# Side-chain substitutions in a minibinder against a Streptomyces ATP-grasp protein

The starting design was a 65-residue minibinder that lay with its first helix across an ATP-grasp domain-containing protein from Streptomyces. All structures and binding outcomes described here were computed, and none was measured experimentally.

Target sequence: MEFAAEHGWPLFVKPARAGSSIGITKVEDPADLDEAIEEARRHDPKVIVEALLRGREIECGVLEYEDGARASLPAEIPPVSSHSFYDFEAKYIDSAAGIVPARLTEEQTRRVQELAVAAFEAASCEGLVRADFFLLDSGEFVINEINTMPGFTPISMYPRMWQESGVSYPELVDRLLQAALRRSTGLR

Starting binder sequence: MSEAHRRFQKQILKMLKEMAELGTQSDIVSDITYEEVDGIERITFTYRGKTEVLENLKLKVIDEQ

Backbone model:
Amino acid sequence: MEFAAEHGWPLFVKPARAGSSIGITKVEDPADLDEAIEEARRHDPKVIVEALLRGREIECGVLEYEDGARASLPAEIPPVSSHSFYDFEAKYIDSAAGIVPARLTEEQTRRVQELAVAAFEAASCEGLVRADFFLLDSGEFVINEINTMPGFTPISMYPRMWQESGVSYPELVDRLLQAALRRSTGLR
Amino acid sequence: MSEAHRRFQKQILKMLKEMAELGTQSDIVSDITYEEVDGIERITFTYRGKTEVLENLKLKVIDEQ
């Protein structure tokens, strides 16, 4: 299978309907892949193979304008310090300390912005999202998730990305409220 | 109402609630208050100098059709 050659190891093999960790196998050795697939199939005839993504964490804000969705400058979430006993708590602290703009080339910045808008449109989103990616060592961006409910305090990453892009917090709020008031009741 | 529309309404509600909880305001939005009465969430706020009321007509009102 060429999937691992493109995305690397380890892989996670799981049943398609995995609401829990049942039937999920972390595969570090290609020789174990067939067994992992067989185990996942005991729980669902459809099996999903996911790579453990290693790379830089990049986020990009998307905002709906009247003429289409637009992307912010991307942000980079630095890796958590290697001090193991603080990994969980440091993750929450470091998320507030993201780097905006992400340290990307102009081409990389344009590429992730294009992907963020494409994700917004493909998922038929409205209003806003924060699109989260990994930038792999190969140079490829892979979407991790689309967050439709990002934090929205003035120091949250989503507004910070827009502020760095030239859209102030008041303007961001204004734009969202104008759209909401035109849509929210149908009676206005 | 589409699912995307409901998500957008929830996004606005989340934004306004967070602003209210932190006391965040600006020239554009201030005096944000939140209440829930009889299954209707209501946010009252001053927007561009005017008092506005945004009612999130809870799903039971929307779904009754």

Along the binder's helix, Phe8, Ile12, Met15 and Met19 faced a largely nonpolar stretch of target helix running from Tyr169 to Arg183. Binder Gln11 and Glu18 hydrogen-bonded to the backbone of neighbouring target residues. From the binder's second strand and the loop after it, Tyr47 and Arg48 engaged the target's Asp174. Each round modified the current lead, the best design up to that point, and was compared with it.

Round 1. Changing glutamate 18 to leucine and tyrosine 47 to phenylalanine reduced predicted binding. Leu18 touched the target's Thr153 but gave up the packing and backbone hydrogen bond that Glu18 had made with Phe152. Phe47, lacking a hydroxyl, could not hydrogen-bond to target Asp174. Binder Gln11 also lost its bonds to the target backbone, and the loss could not be assigned to either substitution.

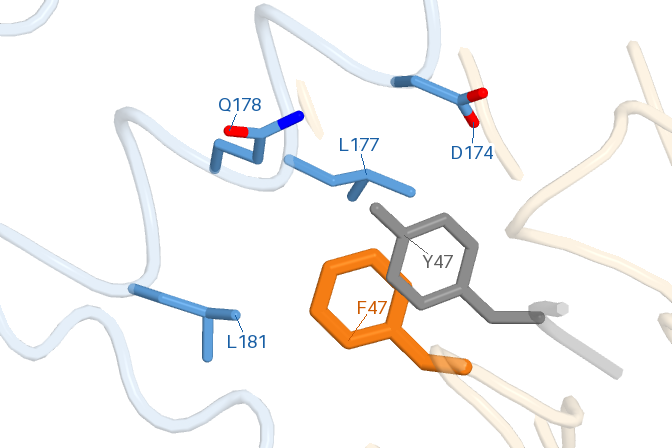
Tyrosine 47 to phenylalanine near target Asp174, Leu177, Gln178 and Leu181, with the old side chain gray, the new one orange and target residues blue. These views use one predicted model apiece and draw its polar contacts as dashes; the text counts only contacts that most of the models share.

Round 2. With alanine 4 changed to lysine and lysine 14 to isoleucine, predicted binding was weaker. Both helix positions kept their target partners, Glu126 and Met149 respectively, and Lys4 formed no salt bridge with the glutamate. The contacts did not explain the decline.

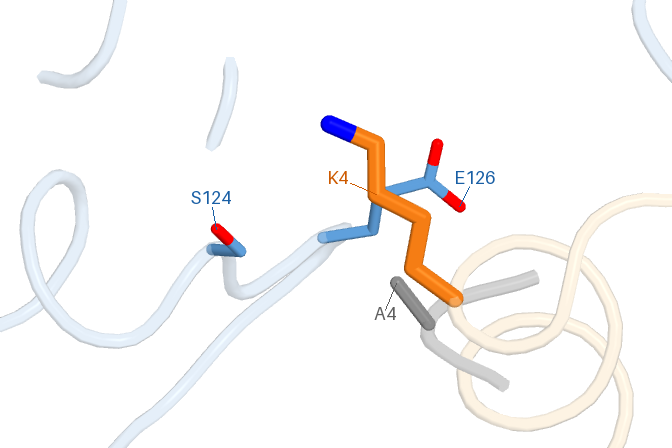
Alanine 4 to lysine, with target Ser124 and Glu126.

Round 3. Phenylalanine 8 to leucine, glutamate 18 to histidine and tyrosine 47 to leucine together produced a large predicted loss. The binder could no longer be placed reliably on the target. Removing aromatic rings from two separate parts of the interface may have cost too much packing, although no substitution was isolated.

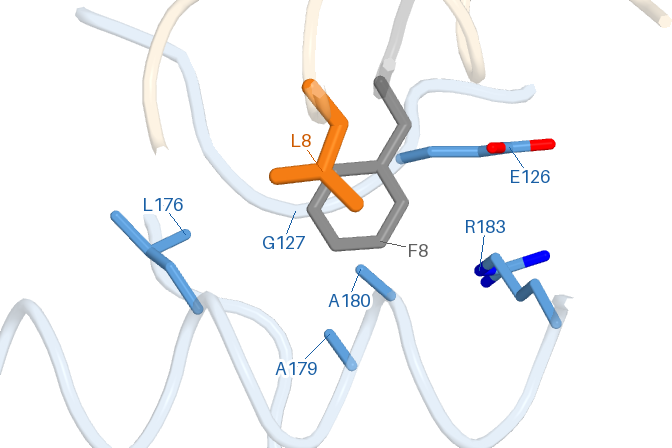
Phenylalanine 8 to leucine, with target Glu126, Gly127, Leu176, Ala179, Ala180 and Arg183.

Round 4. Lysine 14 to isoleucine, made alone, left predicted binding essentially unchanged. Ile14 only grazed the target's Met149, against which the lysine had rested, and several backbone hydrogen bonds nearby were lost or rearranged. This tolerance suggested that Lys4, alone or in combination, lay behind the loss in round 2. The starting design remained the current lead.

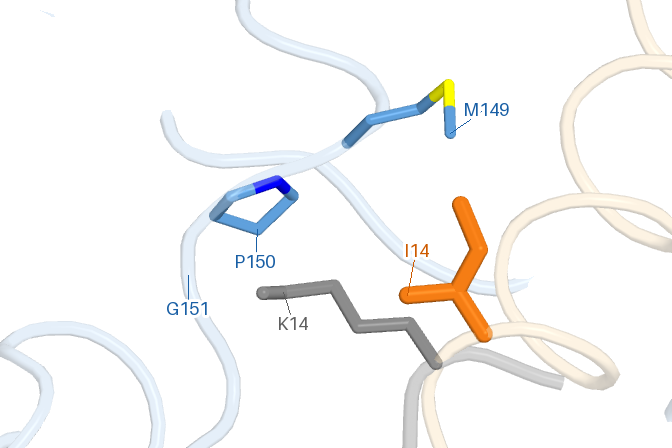
Lysine 14 to isoleucine, with target Met149, Pro150 and Gly151.

Round 5. Glutamate 18 to methionine improved predicted binding. Met18 gave up the hydrogen bond to the target's Phe152 backbone but packed against both Phe152 and Thr153, while binder Lys14 gained a bond to the backbone of target Met149. A flexible, uncharged chain probably suited this surface better than a carboxylate, which is costly to withdraw from water. This variant became the current lead.

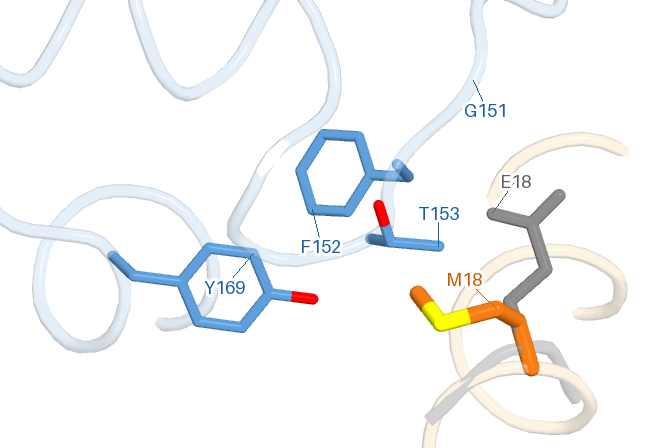
Glutamate 18 to methionine, with target Gly151, Phe152, Thr153 and Tyr169.

Round 6. Phenylalanine 8 to asparagine was predicted to be harmful. The ring had spanned the target's Glu126, Gly127, Ala179, Ala180 and Arg183, whereas Asn8 reached only Glu126. Glycine and alanine leave room for a bulky partner, and the short polar amide apparently left that space unfilled.

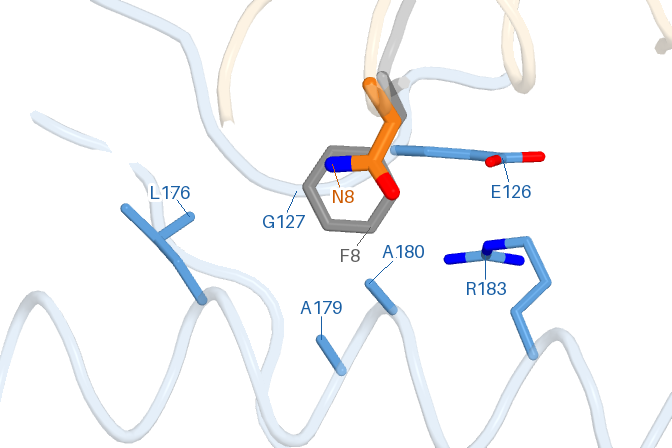
Phenylalanine 8 to asparagine, with target Glu126, Gly127, Leu176, Ala179, Ala180 and Arg183.

Round 7. After isoleucine 12 was changed to asparagine and arginine 48 to asparagine, predicted binding was much weaker. No dependable binding pose emerged. Ile12 had nestled against the target's Leu176, Leu177 and Ala180, and Arg48 had formed a salt bridge with Asp174. Asparagine offers neither a nonpolar surface nor a charge, so either change could have been responsible.

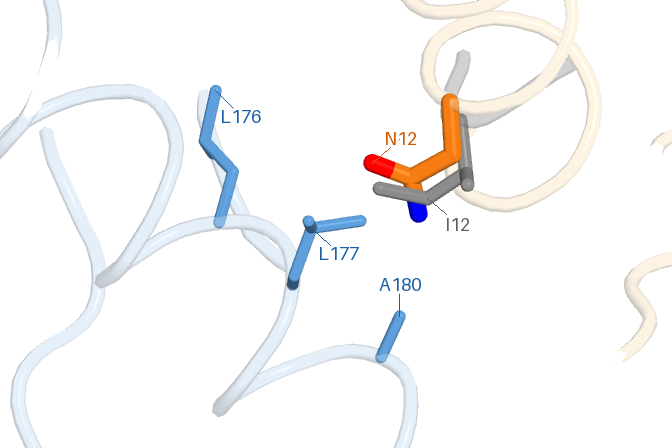
Isoleucine 12 to asparagine, with target Leu176, Leu177 and Ala180.

Round 8. Isoleucine 12 to phenylalanine, phenylalanine 45 to arginine and glutamate 64 to arginine sharply reduced predicted binding. The binder's placement was again uncertain. Phe12 may have been too bulky for its site, and Arg45 introduced a charge where the ring had lightly touched target Leu177. The binder's Glu64 had made no consistent target contact.

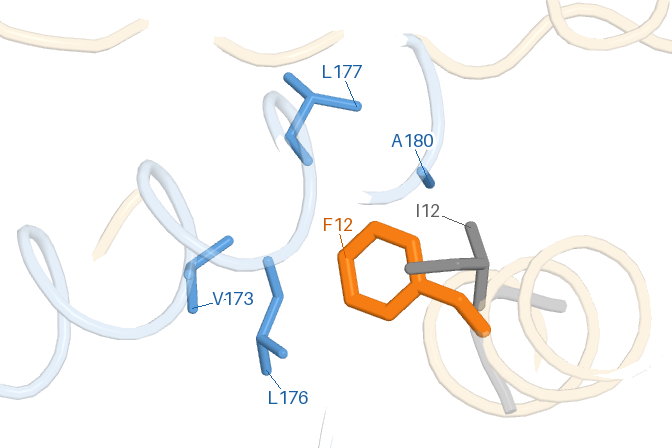
Isoleucine 12 to phenylalanine, with target Val173, Leu176, Leu177 and Ala180.

Round 9. Phenylalanine 8 to lysine, combined with lysine 10 to tyrosine, gave a predicted loss. Lys8 formed a salt bridge with the target's own Glu64 but lost Gly127, Ala179 and Arg183, while Tyr10 made firmer contact with target Met149. The binder shifted, and its His5 and Gln9 hydrogen-bonded to the backbone of target Ala180. The new interactions apparently did not compensate for the missing ring.

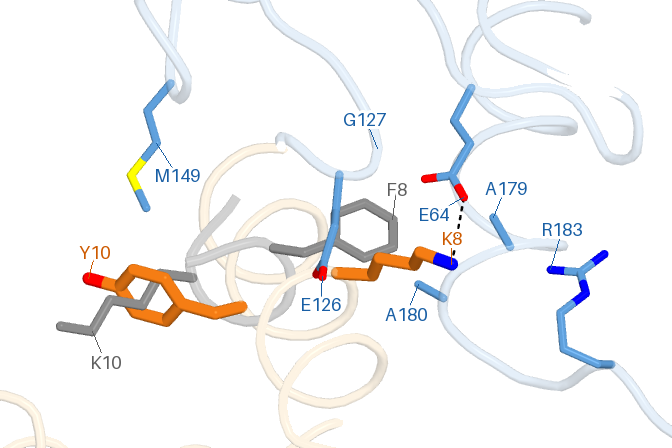
Phenylalanine 8 to lysine and lysine 10 to tyrosine, with target Glu64, Glu126, Gly127, Met149, Ala179, Ala180 and Arg183.

Round 10. Changing glutamine 9 to leucine and threonine 24 to leucine brought a large predicted gain. In the loop after the binder's helix, Thr24 had touched only Tyr169 in the current lead, whereas Leu24 packed against both this target residue and Pro154. Leu9 brushed target Ala180, where the glutamine had made no lasting contact, and binder Phe8 exchanged target Arg183 for Leu128 and Leu176. Added nonpolar coverage was a plausible cause, although the two contributions were not separated. Both leucines were carried forward.

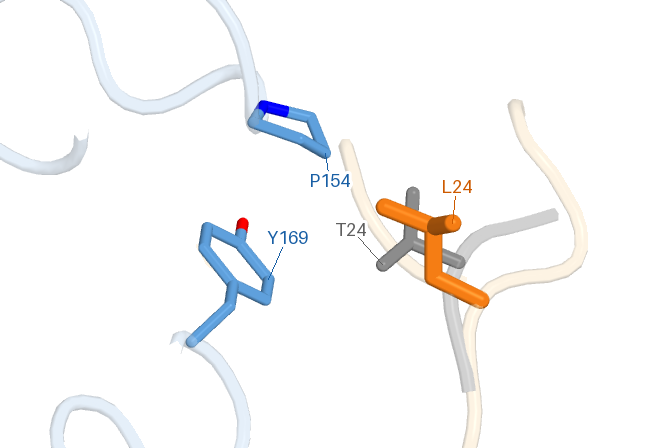
Threonine 24 to leucine, with target Pro154 and Tyr169.

Round 11. Valine 29 to phenylalanine and tyrosine 47 to tryptophan weakened predicted binding. Phe29 covered the target's Pro170, Val173, Asp174 and Leu177, far more than the valine had. Trp47 kept a hydrogen bond to Asp174 but lost the tyrosine's bond to its backbone. Binder Met15 also lost contact with target Leu177, suggesting that the larger rings crowded existing packing.

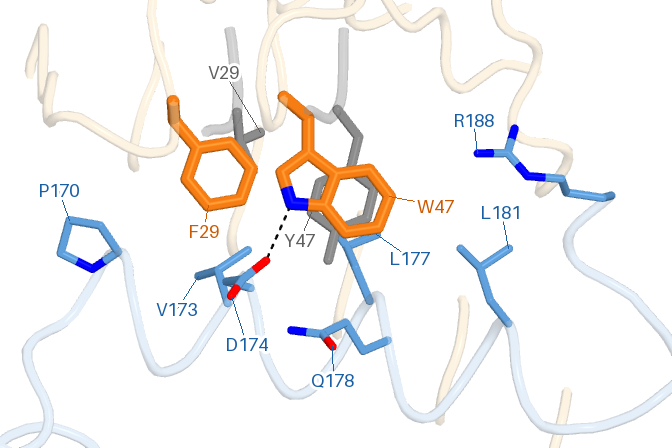
Tyrosine 47 to tryptophan and valine 29 to phenylalanine, with target Pro170, Val173, Asp174, Leu177, Gln178, Leu181 and Arg188.

Round 12. With glutamine 11 changed to phenylalanine, glutamate 36 to isoleucine and tyrosine 47 to histidine, predicted binding was stronger. Phe11 gave up a hydrogen bond to the target's Pro150 backbone, kept Leu128 and Met149, and added packing with Pro150, Phe152 and Leu176. His47 retained a hydrogen bond to target Asp174 but lost Leu181, and position 36 stayed away from the target. The ring's fit in a nonpolar pocket was the likeliest explanation, though it was not tested alone. All three substitutions entered the current lead.

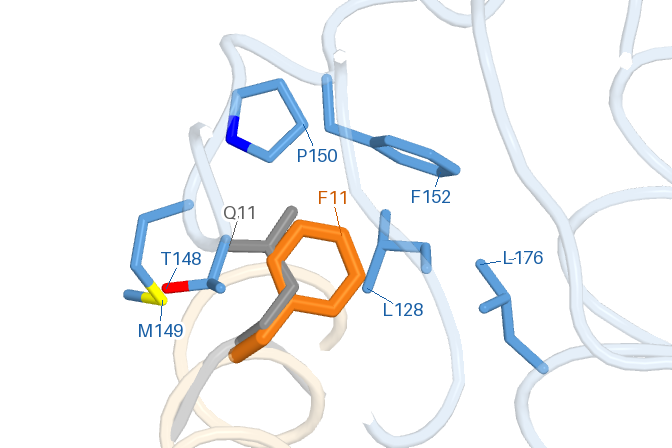
Glutamine 11 to phenylalanine, with target Leu128, Thr148, Met149, Pro150, Phe152 and Leu176.

Round 13. Isoleucine 12 to methionine and phenylalanine 45 to glutamate were together predicted to be very harmful. Met12 kept the target's Leu176 and Leu177 but lost Ala180, and Glu45 placed a negative charge against Leu177. Binder Phe11, Met15 and Leu24 each lost a contact, consistent with a general loosening of the nonpolar interface.

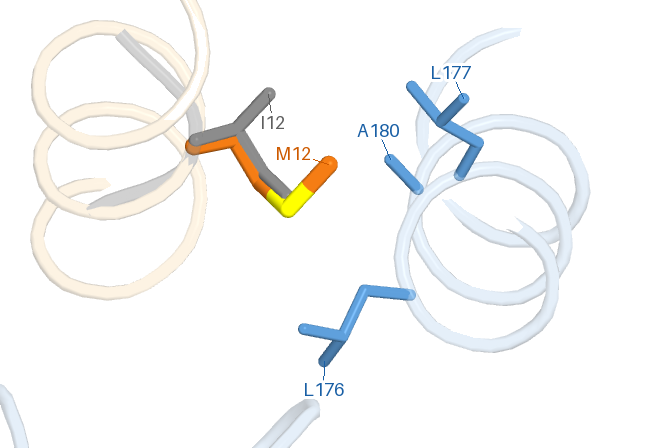
Isoleucine 12 to methionine, with target Leu176, Leu177 and Ala180.

Round 14. Alanine 4 to valine, histidine 5 to glutamine and valine 29 to methionine greatly reduced predicted binding. Val4 lost the target's Glu126, and Gln5 traded the histidine's hydrogen bond with Glu126 for one to the Arg183 backbone. Met29 touched target Asp174 in place of Leu177. A looser hold at the start of the binder's helix may have contributed, but the three effects could not be distinguished.

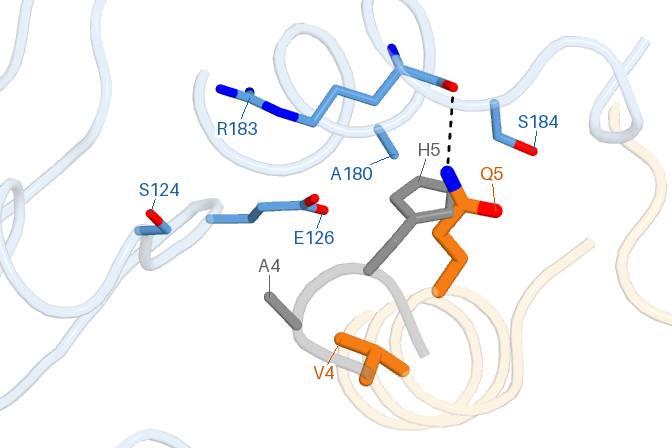
Histidine 5 to glutamine and alanine 4 to valine, with target Ser124, Glu126, Ala180, Arg183 and Ser184.

Round 15. Phenylalanine 45 to valine and arginine 48 to leucine caused a large predicted loss. Val45 no longer reached the target's Leu177, and Leu48 could not form the salt bridge with Asp174. Binder Phe11, Ile12 and Val29 also lost packing, so these outer residues may have helped to hold the central interface in place.

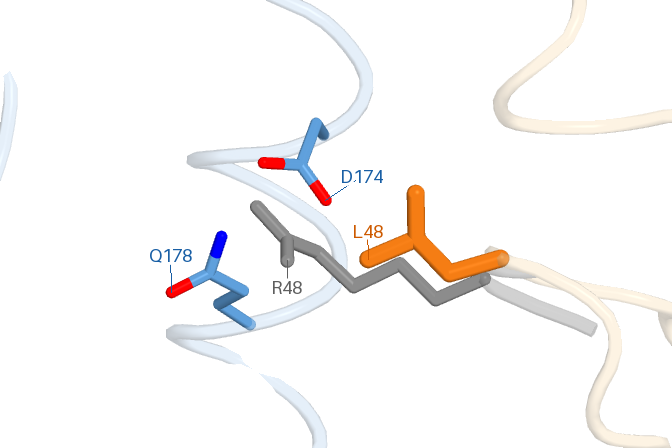
Arginine 48 to leucine, with target Asp174 and Gln178.

The best design overall came from round 12. It differed from the start at Leu9, Phe11, Met18, Leu24, Ile36 and His47, its interface was modelled with confidence, and its predicted binding was much stronger.

Final binder sequence: MSEAHRRFLKFILKMLKMMAELGLQSDIVSDITYEIVDGIERITFTHRGKTEVLENLKLKVIDEQ

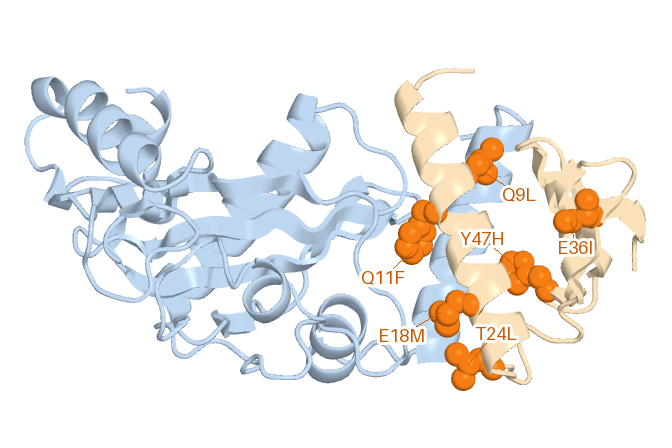
The final complex, with the target pale blue, the binder pale orange and side chains that differ from the start as orange spheres.

Overall, the predictions favored a continuous nonpolar face on the binder's helix: aromatic rings at position 8, over the target's Gly127, Ala179 and Ala180, and at position 11, between Leu128 and Phe152, with Ile12 and Met15 against Leu177. They favored extending that face with Met18 toward target Phe152 and Thr153, and Leu24 toward Pro154 and Tyr169. Around it, the preferred design kept Phe45 on target Leu177, a hydrogen-bonding residue at 47 and a positive charge at 48 for Asp174, and Ala4 and His5 beside Glu126. The predictions disfavored polar or charged residues at binder positions 8, 12 and 45, other replacements for Ile12, and added bulk at 29 and 47. Apart from positions 8 and 18, these preferences rested on combined substitutions or retained contacts and were correspondingly less certain.